Reshaping a nanobody against a Streptomyces CAP domain

The binder covers a surface made mostly of loops on a CAP domain-containing protein from Streptomyces. One loop runs out of a helix and offers exposed backbone, a leucine, threonines and a histidine. Nearby lie a strand valine, a proline, a second histidine and two charged residues, an arginine and a glutamate.

Target sequence: MQQSSPDEILALINAEREKAGCEPLTVDPRLAAAAQAHADDMAANGLTAHTGSDGSSDLARMEKAGYSPAGPSSENVSGPGHQSSKSHVDGWMASTRGHRAAILNCTYKQTGIGTNGEYAVELFAVQSR

Starting nanobody: QVQLVESGGGSVQAGGSLRLSCAASGRTASKYIMAWFRQAPGKERENVAVIAAKGRIAYYAESVKGRFTISRDNAKNTVYLQMNSLKPEDTAVYYCAAIPGPFDPNSNNVDDLYWGQGTQVTVSS

In silico complex, binder last:
């Protein structure tokens, strides 16, 4: 059963960004594909991590999807204990470990989001080369 | 919201073996990434081994590779550390931990983990 959706997460993230004075993020389909693949990988292994089961970094997964970040990029991951889109976003916003800072970084322009069960991934970037 | 109890520690001669167990309570215990850490006197607590919720091994410290094996039995909510070819340098308090957030093998971040009380391992030369 799908309990979270990328579209709902995006809407919640952009609401938080609006409150902070940032422009809304727009979805890049390559970032969405990379994020979804990593969410699937995390769920398949039960391993919440930025490093994929194949040893890949978030940057490597973006590159594999055809997205080459031209500036800063980052990744938020979320794992078990979150059963809704709101729960994932609330968890990231409550974090002092960089998750909130990524969401509220007004420099980012593009995003991609993936979900699988209690796992979620959001990629942040400025633009692709 | 998870409780962890280690057992199986003790004293052993160099070259010997010990098997540590970590019993986890709670229905959600099988969902957590689980780890063993150790802390020798006067030293920082260090990550020894990490196992994903579904059993994939995610990390061994270089100092224990080939000698220690982490495993889990989710039906019993138990995590094990099989320690072979023990050295005096392995003397430490060993802690079981549950990792609720992202795992990073390049970080020794111990905040926000769930910890057991620890079990002493002493290896005599």
């Amino acid at each position: 059963m799908q309990q979270s959706s990328p579209d709902e997460i995006l809407a919640l993230i952009n609401a938080e960004r609006e409150k902070a004075g940032c422009e809304p993020l727009t979805v890049d389909p390559r970032l969405a594909a990379a994020a979804q693949a990593h969410a699937d990988d995390m769920a398949a292994n039960g391993l919440t991590a930025h490093t994929g089961s194949d040893g890949s970094s978030d940057l490597a997964r973006m590159e594999k999807a055809g997205y080459s970040p031209a500036g800063p990029s980052s990744e938020n991951v979320s794992g078990p204990g979150h059963q809704s889109s709101k729960s994932h976003v609330d968890g990231w916003m409550a974090s002092t470990r960089g998750h909130r800072a990524a969401i509220l970084n007004c420099t980012y322009k593009q995003t991609g989001i993936g979900t699988n069960g209690e796992y979620a991934v959001e990629l942040f970037a400025v633009q692709s080369r | 919201q998870v409780q962890l109890v280690e057992s199986g520690g003790g004293s052993v001669q160099a070259g010997g073996s010990l098997r540590l167990s970590c019993a986890a309570s709670g229905r959600t215990a099988s969902k957590y990434i689980m780890a063993w850490f150790r802390q020798a006197p006067g030293k920082e607590r260090e990550n020894v081994a990490v196992i994903a919720a579904k059993g994939r091994i995610a990390y061994y410290a270089e100092s224990v590779k080939g000698r220690f094996t982490i495993s889990r039995d989710n039906a019993k909510n138990t995590v094990y550390l099989q320690m072979n070819s023990l050295k005096p340098e392995d003397t430490a308090v060993y802690y079981c931990a549950a990792i609720p957030g992202p795992f990073d093998p390049n970080s020794n971040n111990v905040d926000d983990l769930y910890w057991g009380q620890g079990t002493q391992v002493t290896v005599s030369s």

Residues are numbered sequentially along each chain, not by an antibody scheme. All structures here are computed models and all outcomes are predictions, with nothing measured. Each variant is built from and compared with the incumbent, the best design so far.

The first variant is K31L, in CDR1. The predicted verdict is a large loss. Binder K31 rests against target P80 and forms a salt bridge with target E118, whereas the leucine variant cannot be placed reliably on the target. Leucine keeps a hydrocarbon surface but has no charge, so losing the bridge is a plausible cause.

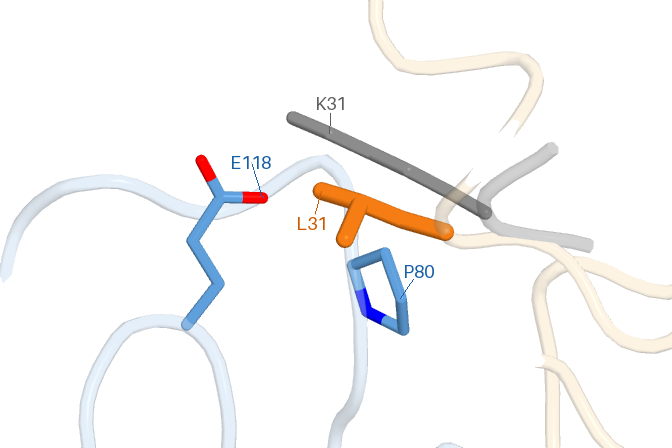
K31L near target P80 and E118, with the old side chain in gray, the new one in orange and target residues in blue. Each close-up shows one of several predicted models, with close polar atoms joined by dashes; the text counts only contacts that most of the models share.

Taken as a pair, K54R in CDR2 and F103G in CDR3 appear to disfavor binding strongly. Binder K54 hydrogen bonds to the backbone of target A43 and N45, while binder F103 pairs its backbone with that of target T48. The variant's pose is uncertain. Arginine changes the shape of the charged tip and glycine loosens the chain, and either could upset these bonds.

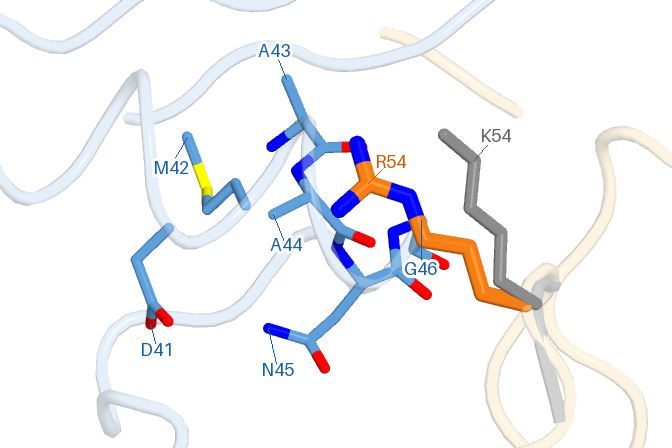
K54R laid onto the incumbent's pose, beside target residues D41 through G46.

According to the prediction, K31Y with A52F makes the binder much worse at holding the target. No dependable complex emerges. Tyrosine gives up the bridge to target E118, and phenylalanine puts a ring where the small A52 of CDR2 meets target L47. Lost charge, crowding or both may be responsible.

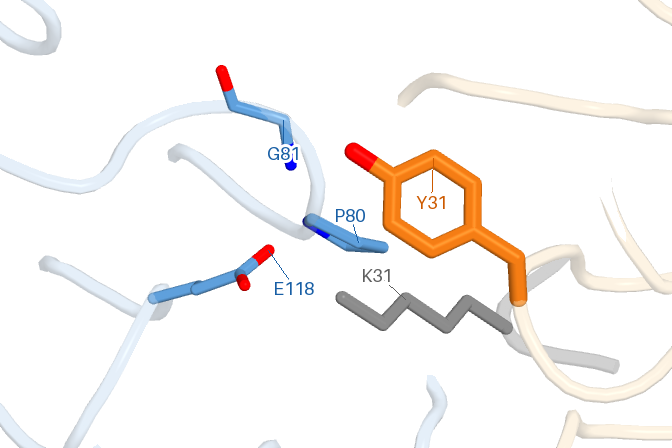
K31Y laid onto the incumbent's pose, near target P80, G81 and E118.

Carrying A52G and A58I, the binder is predicted to interact far more weakly than the incumbent. Both CDR2 alanines lie against target L47, and the variant finds no clear pose. One substitution removes a methyl group and the other adds branched bulk, so a close fit around the leucine may be spoiled from either side.

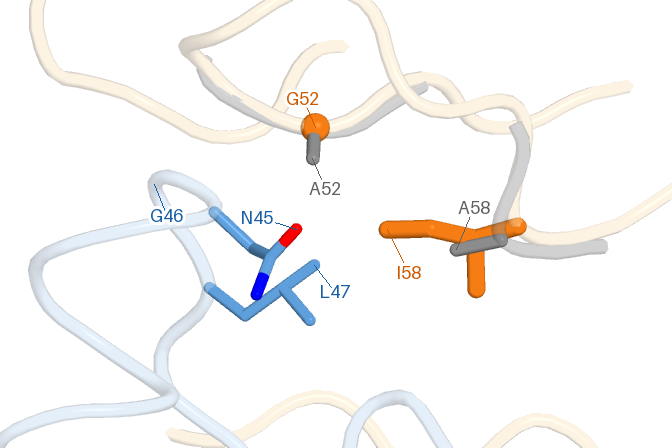
A52G and A58I beside target N45, G46 and L47.

For A53K with D112E, the computed verdict is a heavy loss. Binder A53, in CDR2, sits against target G46 and shares a backbone hydrogen bond with it, and binder D112, in CDR3, forms a salt bridge with target R97. The new pose is unresolved. Lysine may be too long for so close an approach, though glutamate also shifts the acid's reach.

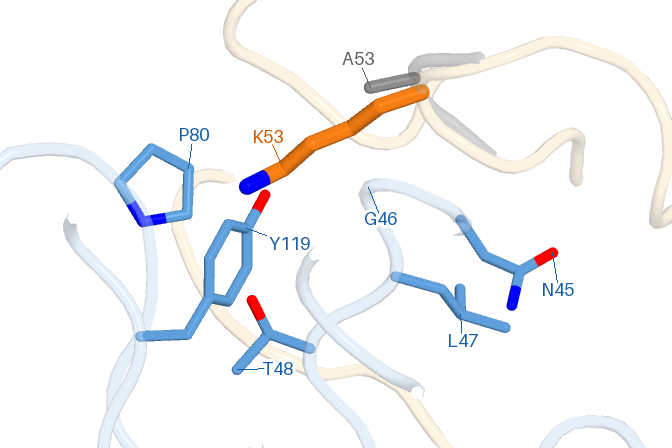
A53K laid onto the incumbent's pose, near target N45 through T48, P80 and Y119.

Taken on its own, P102I in CDR3 appears to favor binding in the model. The proline touches target V77, and isoleucine keeps that contact while also reaching target T48. Its branched hydrocarbon probably covers the valine and the threonine methyl group better than the compact ring does. This variant becomes the incumbent.

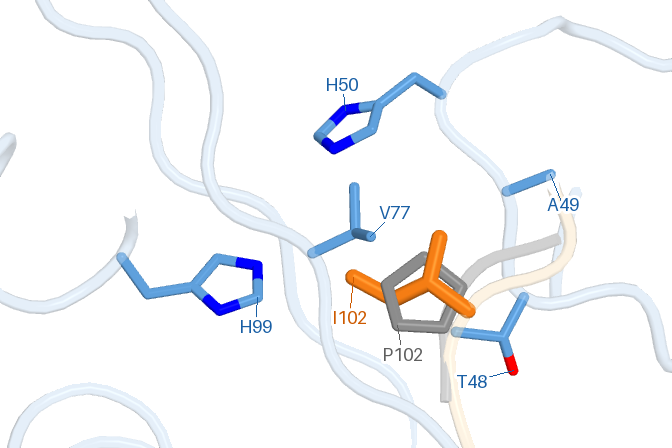
P102I among target T48, A49, H50, V77 and H99.

The prediction is that L113S makes the binder worse at holding the target. Neither leucine nor serine at this CDR3 position makes lasting contact with the target, so the contacts do not explain the loss. The leucine may help support the binder's own loop, and it stays.

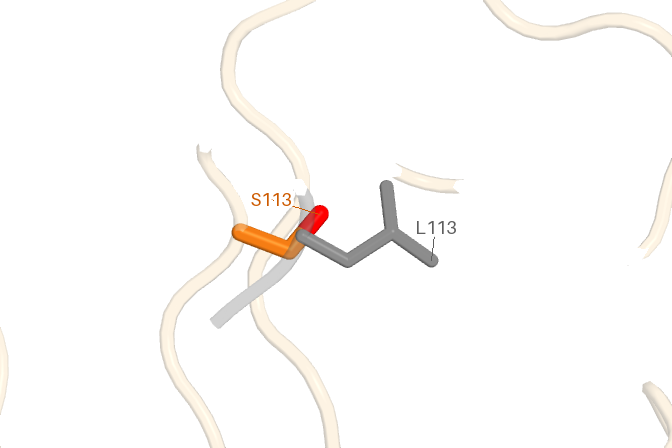
L113S, with no target residue close enough to be drawn.

With I33P and I102D, the binder's modelled interaction is far weaker than the incumbent's. Binder I33, in CDR1, leans on target L47, and binder I102 on target T48 and V77. The variant has no trustworthy placement. Proline constrains the backbone and aspartate puts a short, charged side chain against nonpolar groups, but their effects cannot be separated.

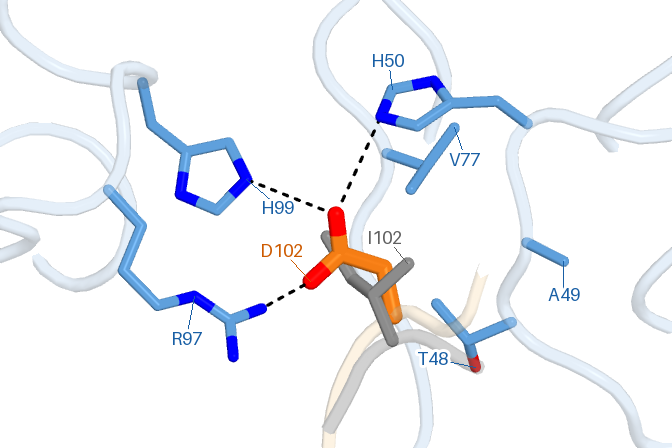
I102D near target T48, A49, H50, V77, R97 and H99.

Next come I102D and F103W, and the predicted verdict is a large loss. The pose is again uncertain, so it is unknown whether tryptophan keeps the backbone bond to target T48. Aspartate at binder position 102 is common to this variant and the previous one, which casts suspicion on it without isolating it.

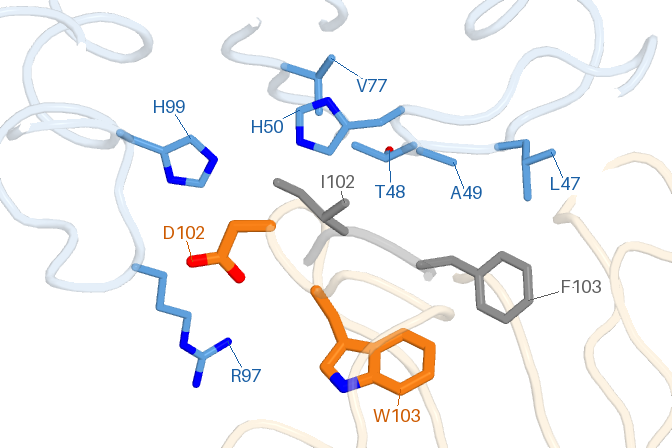
I102D and F103W laid onto the incumbent's pose, near target L47 through H50, V77, R97 and H99.

Taken together, A53L and I102H appear to weigh heavily against predicted binding. No convincing complex forms. Leucine adds bulk where binder A53 meets target G46, and histidine brings a flat, polar ring to the place where isoleucine covers target T48 and V77. Either could be a poor fit.

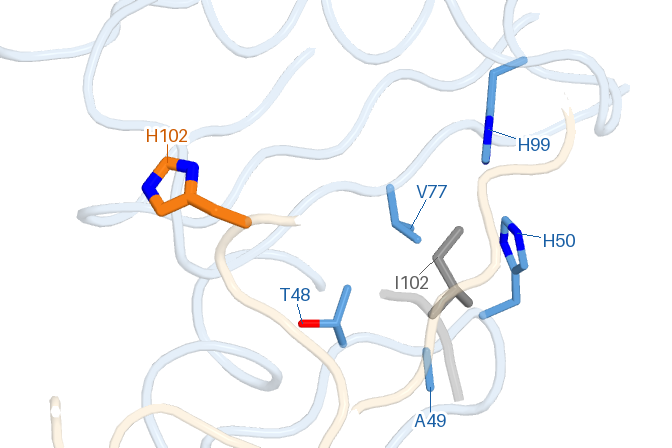
I102H laid onto the incumbent's pose, near target T48, A49, H50, V77 and H99.

According to the model, K31M with I102H leaves the binder much less able to hold the target, and its placement is unreliable. Methionine resembles lysine in length but cannot form the salt bridge with target E118. That fits the results with leucine and tyrosine at binder position 31, although the histidine could account for this loss too.

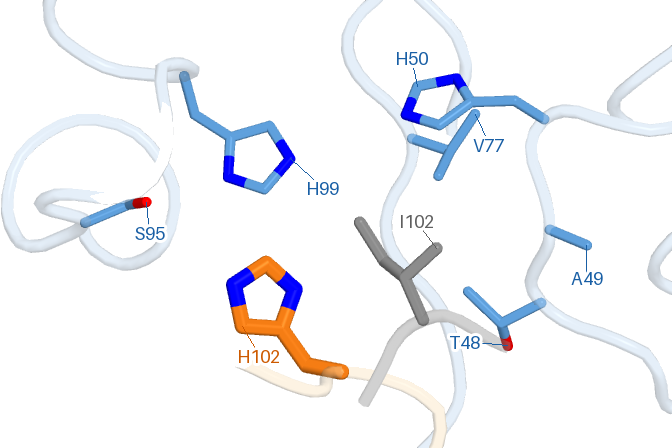
I102H laid onto the incumbent's pose, near target T48, A49, H50, V77, S95 and H99.

Carrying I33M and F103W, the binder forms a stronger predicted interaction than the incumbent. Where isoleucine in the incumbent meets only target L47, the longer, flexible methionine also reaches target T48. Tryptophan preserves the backbone bond to T48. Next to it, binder D104 now lies against target A49 and H50 and hydrogen bonds to the H50 backbone, suggesting that CDR3 settles more closely along the target loop.

Neither substitution can take the credit alone, and both are carried forward. Since tryptophan is accommodated here, aspartate looks the likelier problem in the earlier pairing of I102D with F103W.

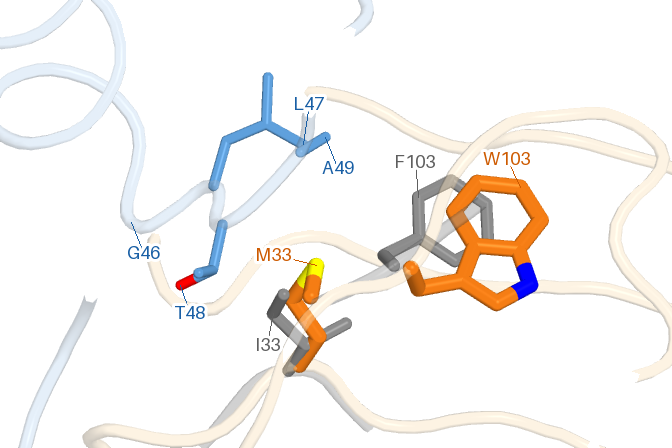
I33M and F103W beside target G46, L47, T48 and A49.

For I102Y, the computed verdict is a loss. In the incumbent, isoleucine touches target T48, V77 and H99. Tyrosine keeps these and adds target H50 and R97, while binder K54 regains a bond to the backbone of target A43. However, binder D104 loses its contact with target A49 and its hydrogen bonds to the backbone and side chain of target T51. The large ring seems to gain its contacts at the expense of a neighbor's more valuable ones.

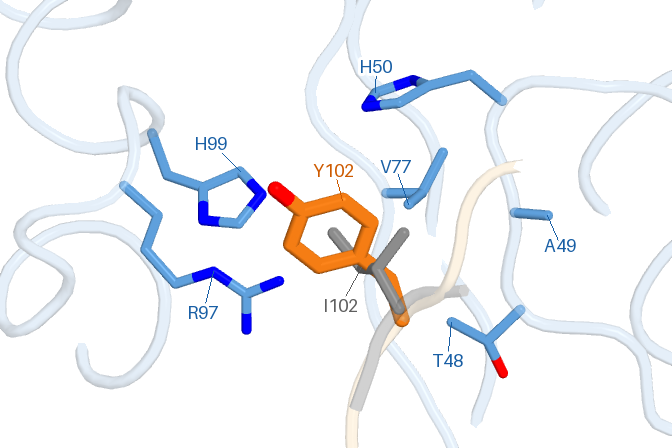
I102Y among target T48, A49, H50, V77, R97 and H99.

As a pair, G101S and I102T appear strongly unfavorable for predicted binding. Binder G101, in CDR3, only grazes target T48, and the variant yields no settled pose. Serine may restrict a turn that glycine allows, while the shorter threonine may cover less of target T48, V77 and H99 than isoleucine does.

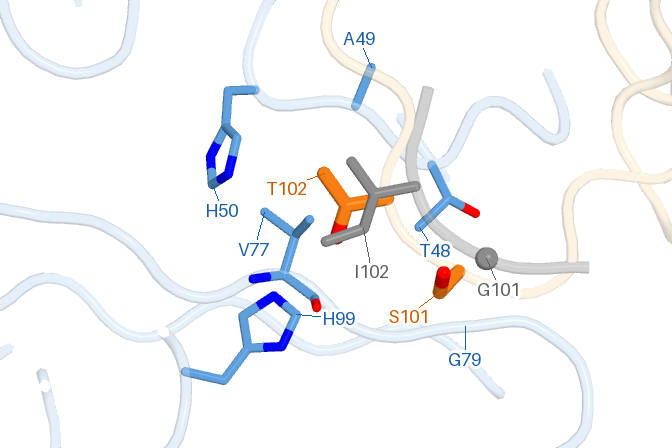
I102T and G101S near target T48, A49, H50, V77, G79 and H99.

By the prediction, A53P with I102M makes the binder far worse at holding the target, with no reliable pose. Proline lacks the amide hydrogen and stiffens the chain, which could disturb the backbone pairing of binder position 53 with target G46. Methionine keeps position 102 nonpolar but changes its shape, and its share in the loss is unknown.

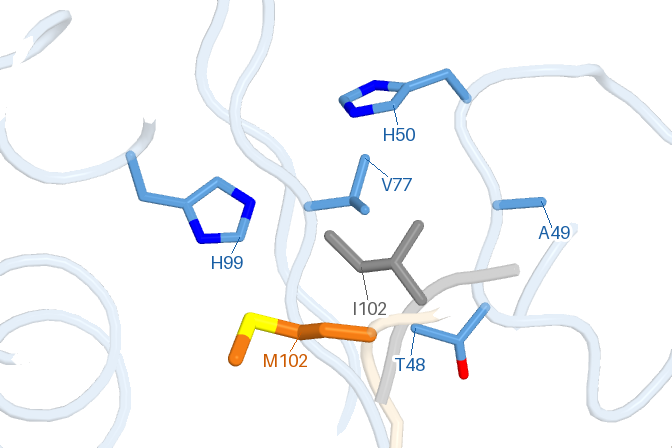
I102M laid onto the incumbent's pose, near target T48, A49, H50, V77 and H99.

With M33Y and D104Q, the binder's computed interaction falls far below the incumbent's, and the pose becomes doubtful. Tyrosine puts a rigid ring where methionine fits against target L47 and T48. Glutamine is longer than aspartate and neutral, so it may fail to reproduce the hydrogen bonds of binder D104 to target H50 and T51.

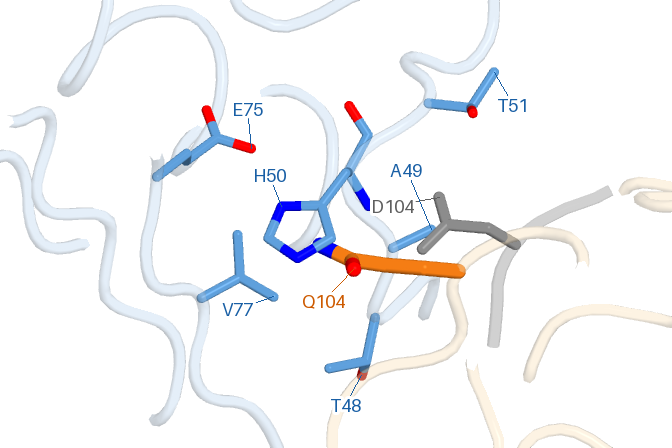
D104Q laid onto the incumbent's pose, near target T48 through T51, E75 and V77.

P100L and I102E come next, and the predicted verdict is a gain. Binder position 100, in CDR3, only brushes target P80 as either proline or leucine. Glutamate at 102 keeps the contacts with target T48 and V77 and adds hydrogen bonds to target H50 and H99. Its methylene groups can lie on the nonpolar surface while its carboxylate reaches the histidines, a span that aspartate may be too short to cover.

The contacts point toward glutamate, but leucine could also help by changing the loop's shape. Both substitutions enter the incumbent.

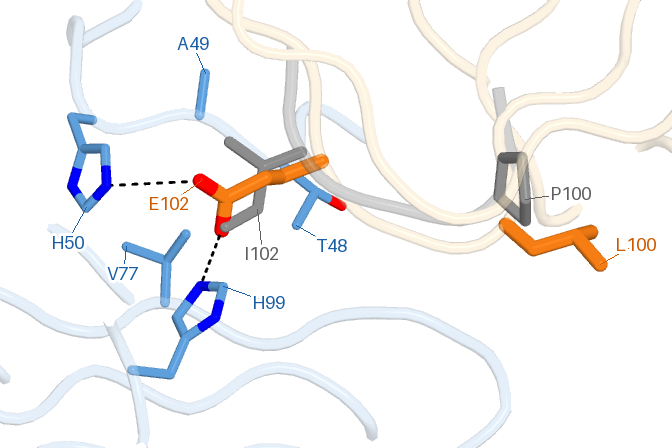
I102E and P100L, with target T48, A49, H50, V77 and H99.

Taken together, Y59R and V110Q appear to disfavor binding in the model. Binder Y59, in CDR2, rests on target L47, whereas arginine only skims target T51, G52 and S53. Binder V110, in CDR3, hydrogen bonds through its backbone to target R97, and glutamine keeps no persistent contact. Binder D104 also loses its contact with target A49 and its bonds to the H50 and T51 backbone, so the disturbance seems to spread beyond the substituted sites.

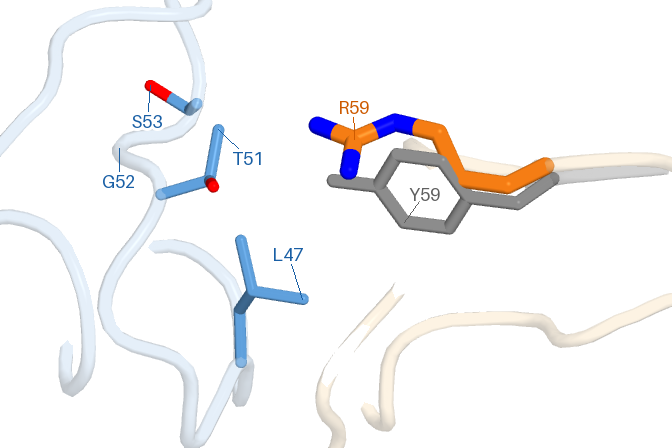
Y59R near target L47, T51, G52 and S53.

The best design overall carries I33M, P100L, P102E and F103W. It is predicted to bind far better than the starting nanobody, and its interface is modelled with confidence.

Final nanobody: QVQLVESGGGSVQAGGSLRLSCAASGRTASKYMMAWFRQAPGKERENVAVIAAKGRIAYYAESVKGRFTISRDNAKNTVYLQMNSLKPEDTAVYYCAAILGEWDPNSNNVDDLYWGQGTQVTVSS

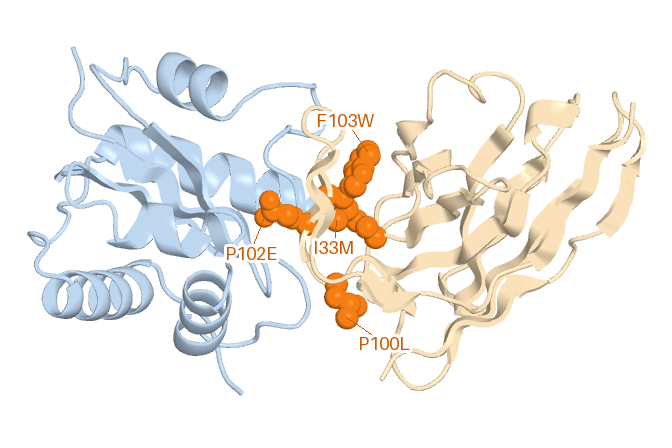
The whole final complex, with the target in pale blue, the binder in pale orange and the side chains that differ from the start as orange spheres.

The predictions favor a binder that follows the target from N45 to T51. Binder K54, A53 and W103 pair backbone to backbone with target N45, G46 and T48, and the short acid D104 hydrogen bonds to H50 and T51. Target L47 is best served by nonpolar contacts, here from binder M33, A52 and Y59. At binder position 102, the favored side chain covers target T48 and V77 without displacing D104: isoleucine does well, and glutamate, alongside L100, also engages both histidines. Around this core, the models favor a positive charge at binder position 31 for target E118 and retain the backbone bond from binder V110 to target R97.

The clearest things to avoid, each tested alone, are an uncharged leucine at binder position 31, a bulky tyrosine at 102 and a serine in place of L113. Evidence from paired substitutions also argues, less firmly, for keeping alanine at 52, 53 and 58 and against aspartate, histidine or threonine at 102. On this surface, the predictions favor added contacts when they leave the hydrogen bonds along the target loop intact.